The target is a bacterial DUF4375 domain-containing protein.

Target sequence: MSQDDHATNNKKTTTENDQSAELRKSPMMAHLLDALQKKEDIGHYGRLTFVMIARHFLPDEQIVELLSGQPDHNATDSQALLTQVKQRNYNPPKRERILEWQSQQDFAICPDPENPDACNVYQELTFPSEIFDQINDYHEAQVKSQEQ

Starting minibinder sequence: NNYLMKNFRLIYPLLDPPFSVVFYAKKSDDVIQVYEDDGEVKVSFAPSVKALGEGEYEELEISEEMKEEIREAAKDRENAGEKVKEVLAKYLD

Folding the sequences together gives this model.
Amino acid sequence: MSQDDHATNNKKTTTENDQSAELRKSPMMAHLLDALQKKEDIGHYGRLTFVMIARHFLPDEQIVELLSGQPDHNATDSQALLTQVKQRNYNPPKRERILEWQSQQDFAICPDPENPDACNVYQELTFPSEIFDQINDYHEAQVKSQEQ
Amino acid sequence: NNYLMKNFRLIYPLLDPPFSVVFYAKKSDDVIQVYEDDGEVKVSFAPSVKALGEGEYEELEISEEMKEEIREAAKDRENAGEKVKEVLAKYLD
């Protein structure tokens, strides 16, 4: 029945939780994850924002499963969205784009829009090295402008 | 005539720039993607969404007139998918 009581359960759970734990360091992504888990409609741009960011942290199957609970959004729709974002290699959206998008729908993607530091996933998350050069170039430009 | 686009339905509407719209065949896994790549409108056929994502697709040669109509259709975010489908039907059916 139970293979083992003595030890192994925590490691498997910890591995999956580590992926979600990094993503939840962004209050916006935690907000989106909570809404998806409650099957609350996060809107077209909420789903797009989620995939553009979460694809760097979560397995494809988990992303498809979370999105497939959205209204009028089955597993085929979820896979098509994920495939398009990967194919186009959309970078995680900047705060300004997220605020523009949410103004076009009911669900608030950014829960604290008045805070100028909110919903800046480039500052809130540690992305895998594959996009590191893009993040690094942005960071270096900011540093150079301050060193003038 | 057979009206190719009647056999396709919208899977996912327009993504913001660069835009992408995908249509799914009703009776097979075939997909049509209409998208912008480096400022240029393109139309691609793939045997599945998976194949599309793996780069296994065939790009259709399209006229500048068709590209302009697609760009105009894509501006209407609310109806972009249906309008792009109408342009595809006009030129491909």

Every structure here comes from a model, and every effect on binding is predicted from those structures rather than measured.

## Trial 1: L15H

The binder's loop residue Leu15 has no consistent contact with the target. Would you keep the L15H variant or drop it?

Drop it; predicted binding suffers. The variant cannot be placed reliably on the target, so contacts do not explain the loss.

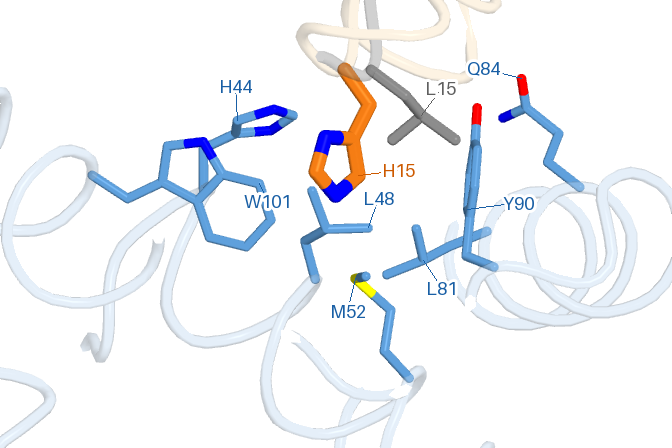
L15H laid onto the earlier design's pose, with the old side chain gray, the new one orange, and target residues including His44, Leu48 and Tyr90 blue. These views use one predicted model apiece and draw its polar contacts as dashes; the description keeps to bonds found in a majority of the models.

## Trial 2: Y24A+D37E

Binder Tyr24, in strand 2, rests against target Thr76, while Asp37, in strand 3, grazes target Arg88. What is your call on Y24A+D37E: keep, cut or indifferent?

Keep; computed binding improves, and this becomes the running best. Neither new residue holds a lasting contact, and binder Asp16 and Pro18 lose their packing against target Trp101 and Tyr90, respectively. These losses do not explain the gain, and neither replacement can take sole credit.

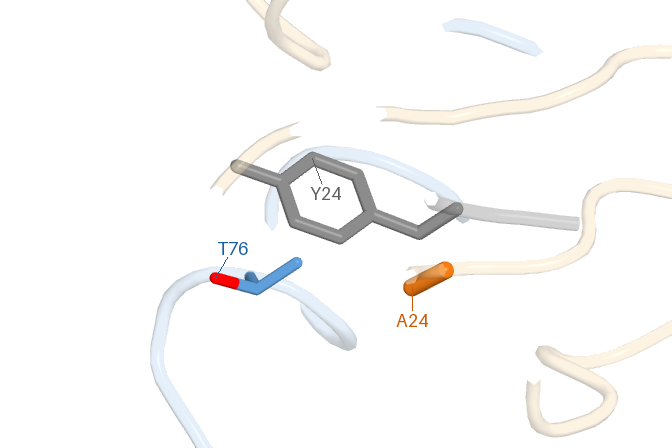
Y24A beside target Thr76.

## Trial 3: F19L

Phe19, in a binder loop, only brushes target Arg88 and Tyr90. True or false: F19L would boost predicted affinity?

False; predicted affinity falls sharply, and no dependable binding arrangement emerges. The ring may support the loop's shape in a way leucine cannot.

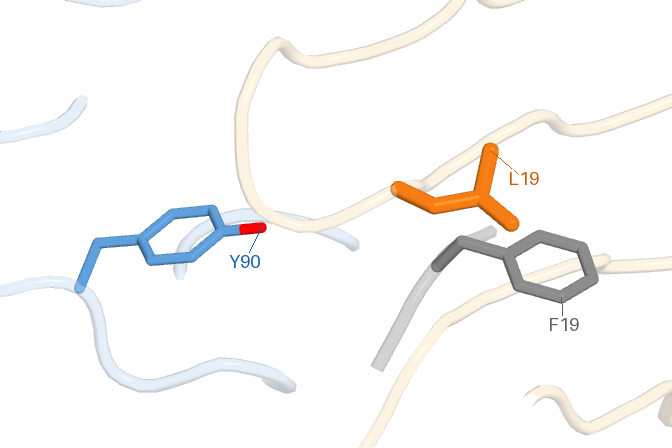
F19L beside target Tyr90.

## Trial 4: R9E+E36D

Binder Arg9, in strand 1, forms a salt bridge with target Asp77. In strand 3, the Glu36 backbone hydrogen-bonds to target Arg88. Would you keep R9E+E36D or drop it?

Drop it; modelled binding suffers badly, and the binder's placement is uncertain. A negative charge facing Asp77 is a plausible cause, though the shorter side chain at position 36 may contribute.

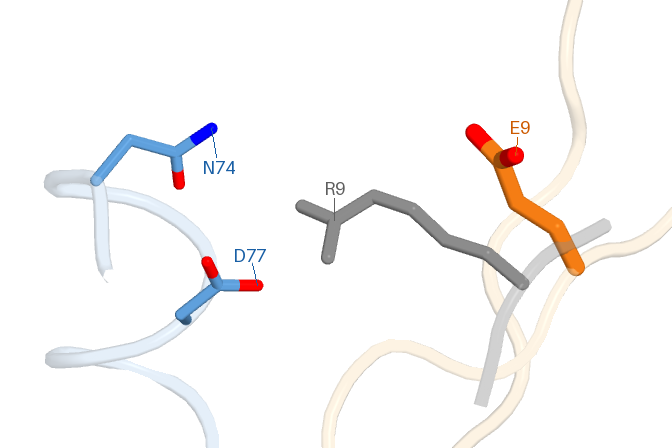
R9E with target Asn74 and Asp77.

## Trial 5: I11V

Binder Ile11, in strand 1, lies against Asp77 and Ala80 on a target helix. Your call on I11V: keep, cut or indifferent?

Indifferent; predicted binding is about flat, so the running best retains isoleucine. Val11 still meets Asp77 but no longer packs against Ala80, while binder Leu52 gains a backbone hydrogen bond to target Gln87. These small shifts may cancel.

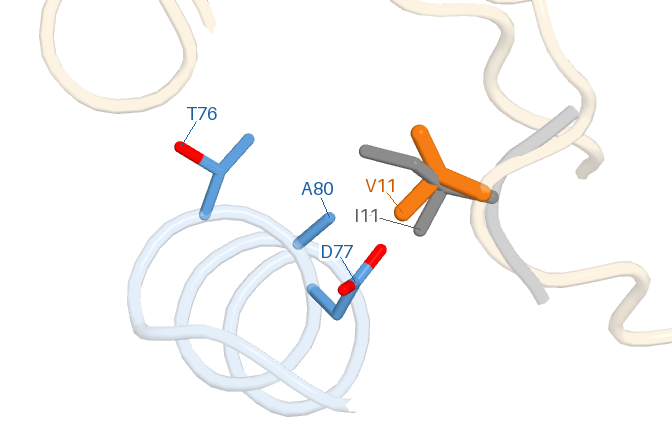
I11V with target Thr76, Asp77 and Ala80.

## Trial 6: Y12S+L14F

In binder strand 1, Tyr12 presses against target His44 and Leu81 and hydrogen-bonds to the His44 backbone, while its own backbone bonds to target Gln84. Nearby Leu14 nestles among target Leu48, Gln84, Val85 and Tyr90. True or false: Y12S+L14F would raise computed affinity?

False; computed affinity goes down, with no trustworthy pose. Losing the tyrosine ring, crowding the leucine's site, or both could be responsible.

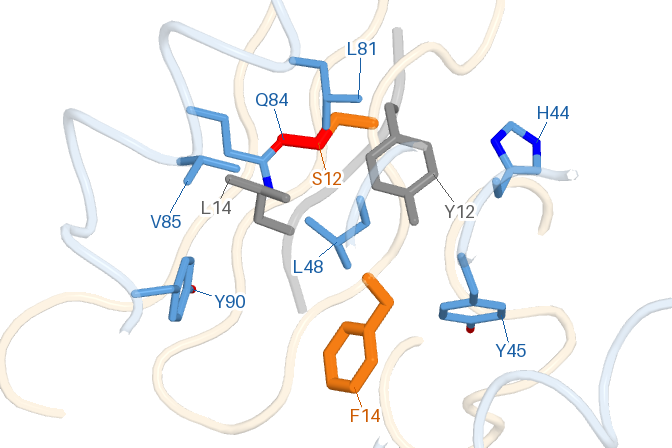
Y12S+L14F among target residues including His44, Leu48, Leu81 and Tyr90.

## Trial 7: V21T+Y35D

Binder Val21, in strand 2, lightly touches target Gln84, and Tyr35, in strand 3, skims target Arg88. Would you keep V21T+Y35D or drop it?

Drop it; predicted binding is far weaker, and the pose is unresolved. Both replacements add polarity, which might unsettle the binder's own packing, but their effects cannot be separated.

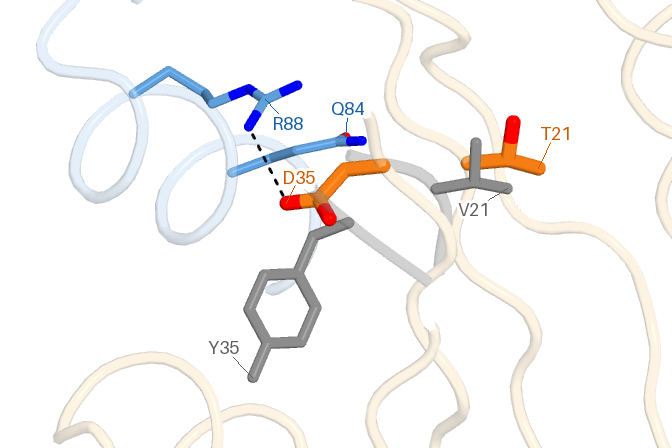
V21T+Y35D with target Gln84 and Arg88.

## Trial 8: Y12S

Binder Tyr12, which engages target His44, Leu81 and Gln84, now changes alone. Keep, cut or indifferent on Y12S?

Cut; modelled binding worsens greatly, with no reliable placement. Serine retains a hydroxyl but probably lacks the ring's reach and packing surface. This replacement is enough to do harm without L14F.

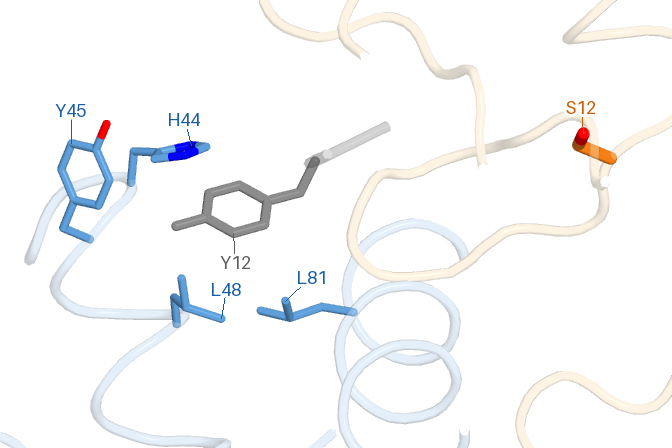
Y12S laid onto the earlier design's pose, with target His44, Tyr45, Leu48 and Leu81.

## Trial 9: I11A

Binder Ile11 still sits against target Asp77 and Ala80. True or false: I11A would boost predicted affinity?

True; predicted affinity rises greatly, and I11A joins the running best. Ala11 only grazes those two residues, but binder Val21 gains a backbone hydrogen bond to target Gln84, and binder Val22 now meets Ala80. Alanine may let the strands settle closer to the target helix, whereas valine, branched like isoleucine, may remain too bulky.

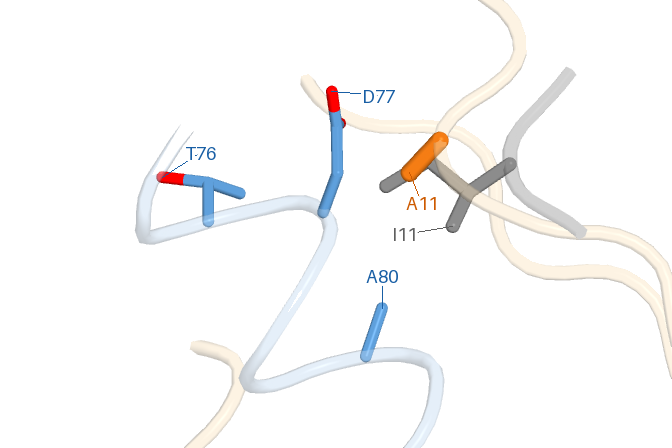
I11A with target Thr76, Asp77 and Ala80.

## Trial 10: Y12T

Binder Tyr12 now packs among target His44, Arg47, His73 and Leu81, hydrogen-bonding to the first two and, through its backbone, to target Gln84. Would you keep Y12T or drop it?

Drop it; computed binding suffers. Thr12 retains the Leu81 and Gln84 contacts and bonds to the backbone of target Asp77, but gives up His44, Arg47 and His73. Binder Val21 also loses its bond to Gln84. Threonine seems too short to span this site.

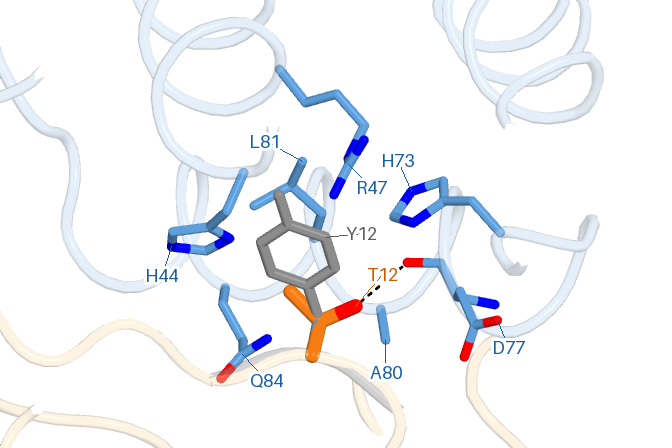
Y12T among target residues including His44, Arg47, His73 and Leu81.

## Trial 11: Y12K+L15M

Binder Tyr12 holds that same network, and Leu15, in the following loop, now leans on target His44 and Tyr45. Your call on Y12K+L15M: keep, cut or indifferent?

Cut; predicted binding worsens sharply. Lys12 trades the network for a salt bridge to target Asp72, and Met15 lies against target Leu81, Gln84 and Tyr90. Binder Phe19 gains a backbone bond to target Arg88, while binder Leu14 leaves target Val85. The new contacts probably cannot make up for the ring, though methionine may share the blame.

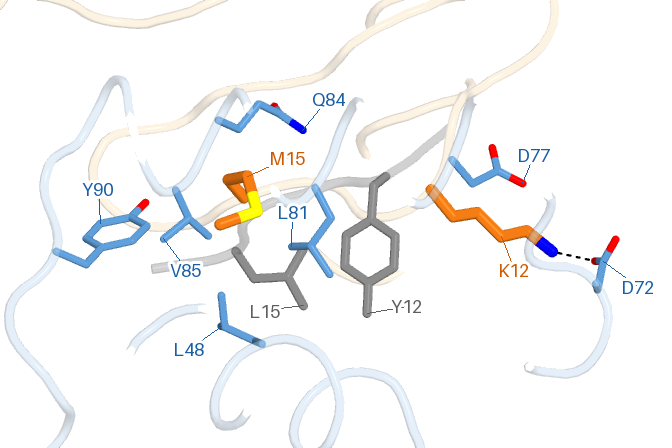
Y12K+L15M with target residues including Asp72, Leu81, Gln84 and Tyr90.

## Trial 12: Q33W

Binder Gln33, in strand 3, hydrogen-bonds to target Gln87. True or false: Q33W would strengthen modelled binding?

False; modelled affinity drops steeply. Trp33 rests on Gln87 without the hydrogen bond. Binder Leu14 gains contact with target Leu48, but binder Ser20 stops packing against target Gln84. A bulky ring appears to be a poor substitute for this polar pairing.

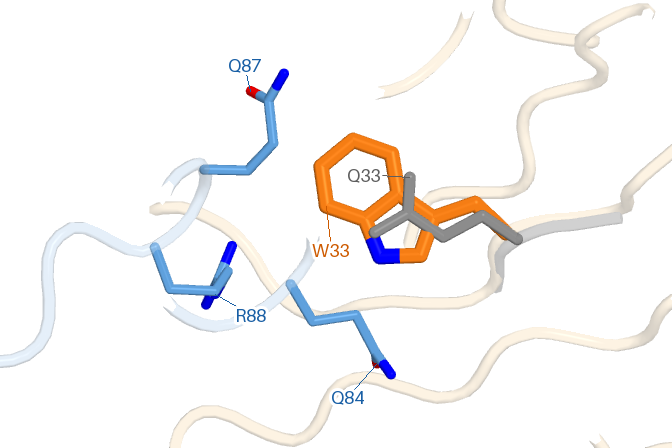
Q33W with target Gln84, Gln87 and Arg88.

## Trial 13: V21L

Binder Val21 hydrogen-bonds to target Gln84 through its backbone. Would you keep V21L or drop it?

Keep it; predicted binding improves, making this the running best. Leu21 only brushes Gln84, but binder Phe19 gains a backbone bond to target Arg88, and binder Leu14 exchanges target Val85 for Leu48. The benefit looks indirect, perhaps arising because the larger hydrophobic side chain adjusts the neighbouring loop.

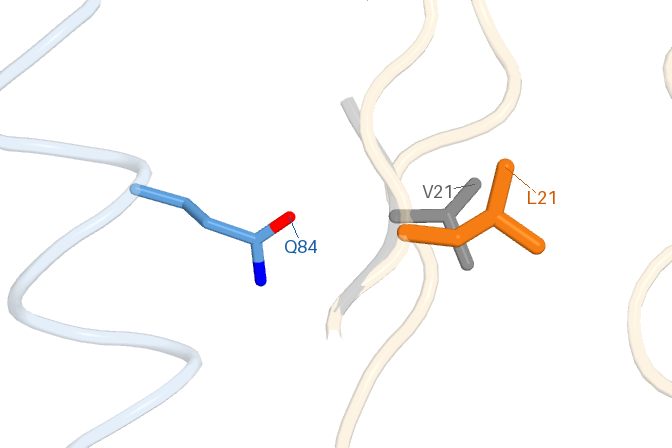
V21L beside target Gln84.

## Trial 14: P13Q

Binder Pro13, in strand 1, sits against target His44 and makes a backbone hydrogen bond to it. Keep, cut or indifferent on P13Q?

Cut; computed binding worsens. Gln13 preserves the bond but not the packing, and binder Tyr12 loses its hold on His44. New contacts from binder Tyr12, Tyr35 and Leu52 to target Gln84, Arg88 and Gln87, respectively, do not compensate. Proline's rigidity may help position the tyrosine.

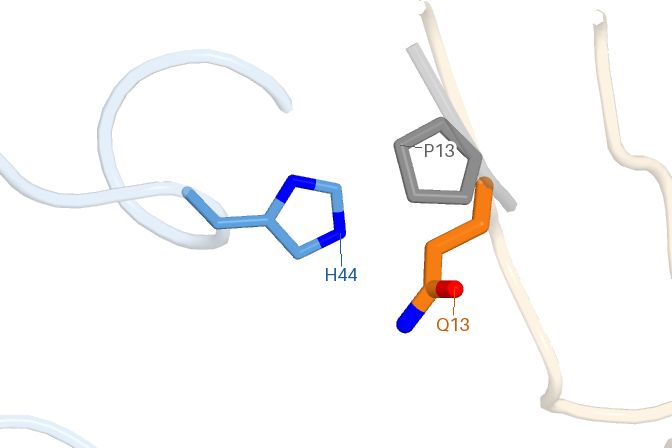
P13Q beside target His44.

## Trial 15: L14M

Binder Leu14 fits among target Leu48, Gln84 and Tyr90. True or false: L14M would boost predicted affinity?

False; predicted affinity falls a long way. Met14 keeps Gln84 and Tyr90 but misses Leu48, and binder Tyr12 loses its hydrogen bond to target Arg47. Leucine's branched shape probably fills this site better than flexible methionine.

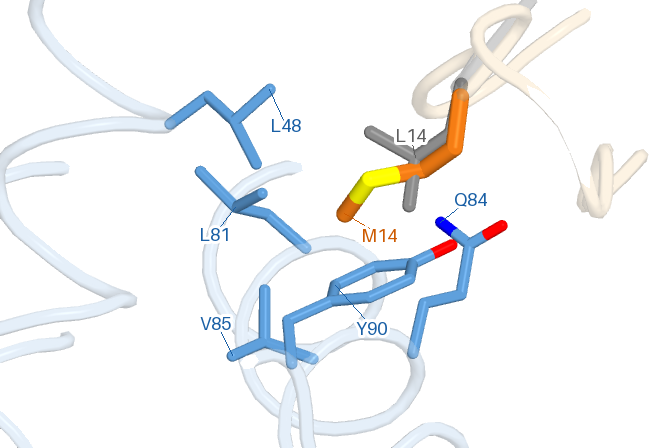
L14M among target residues including Leu48, Gln84 and Tyr90.

## What the target wants

The best design overall carries I11A+V21L+Y24A+D37E. It is predicted to bind far better than the start, with a confidently modelled interface.

Final sequence: NNYLMKNFRLAYPLLDPPFSLVFAAKKSDDVIQVYEEDGEVKVSFAPSVKALGEGEYEELEISEEMKEEIREAAKDRENAGEKVKEVLAKYLD

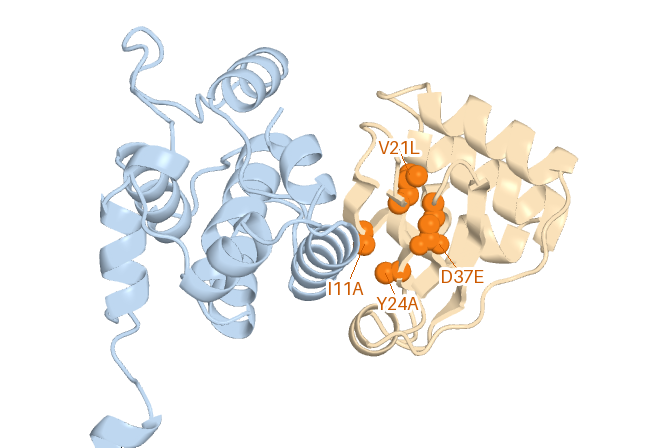
The whole final complex, with the target pale blue, the binder pale orange, and side chains that differ from the start as orange spheres.

The predictions favor an interface built around binder strand 1: tyrosine at 12 to reach target His44, Arg47, His73 and Leu81, proline at 13 against His44, and leucine at 14 against target Leu48 and Tyr90. They also favor a small alanine at 11, an aromatic ring at 19, leucine at 21, and glutamine at 33 to hydrogen-bond with target Gln87. Arginine at 9, opposite target Asp77, and the Y24A+D37E pair are supported only by combined replacements.

They argue against short polar residues at binder position 12, histidine at 15, tryptophan at 33, and even the mild-looking L14M and F19L. Reversing the charge at 9 and adding polarity at 21 and 35 also look risky, though none of these changes is tested alone.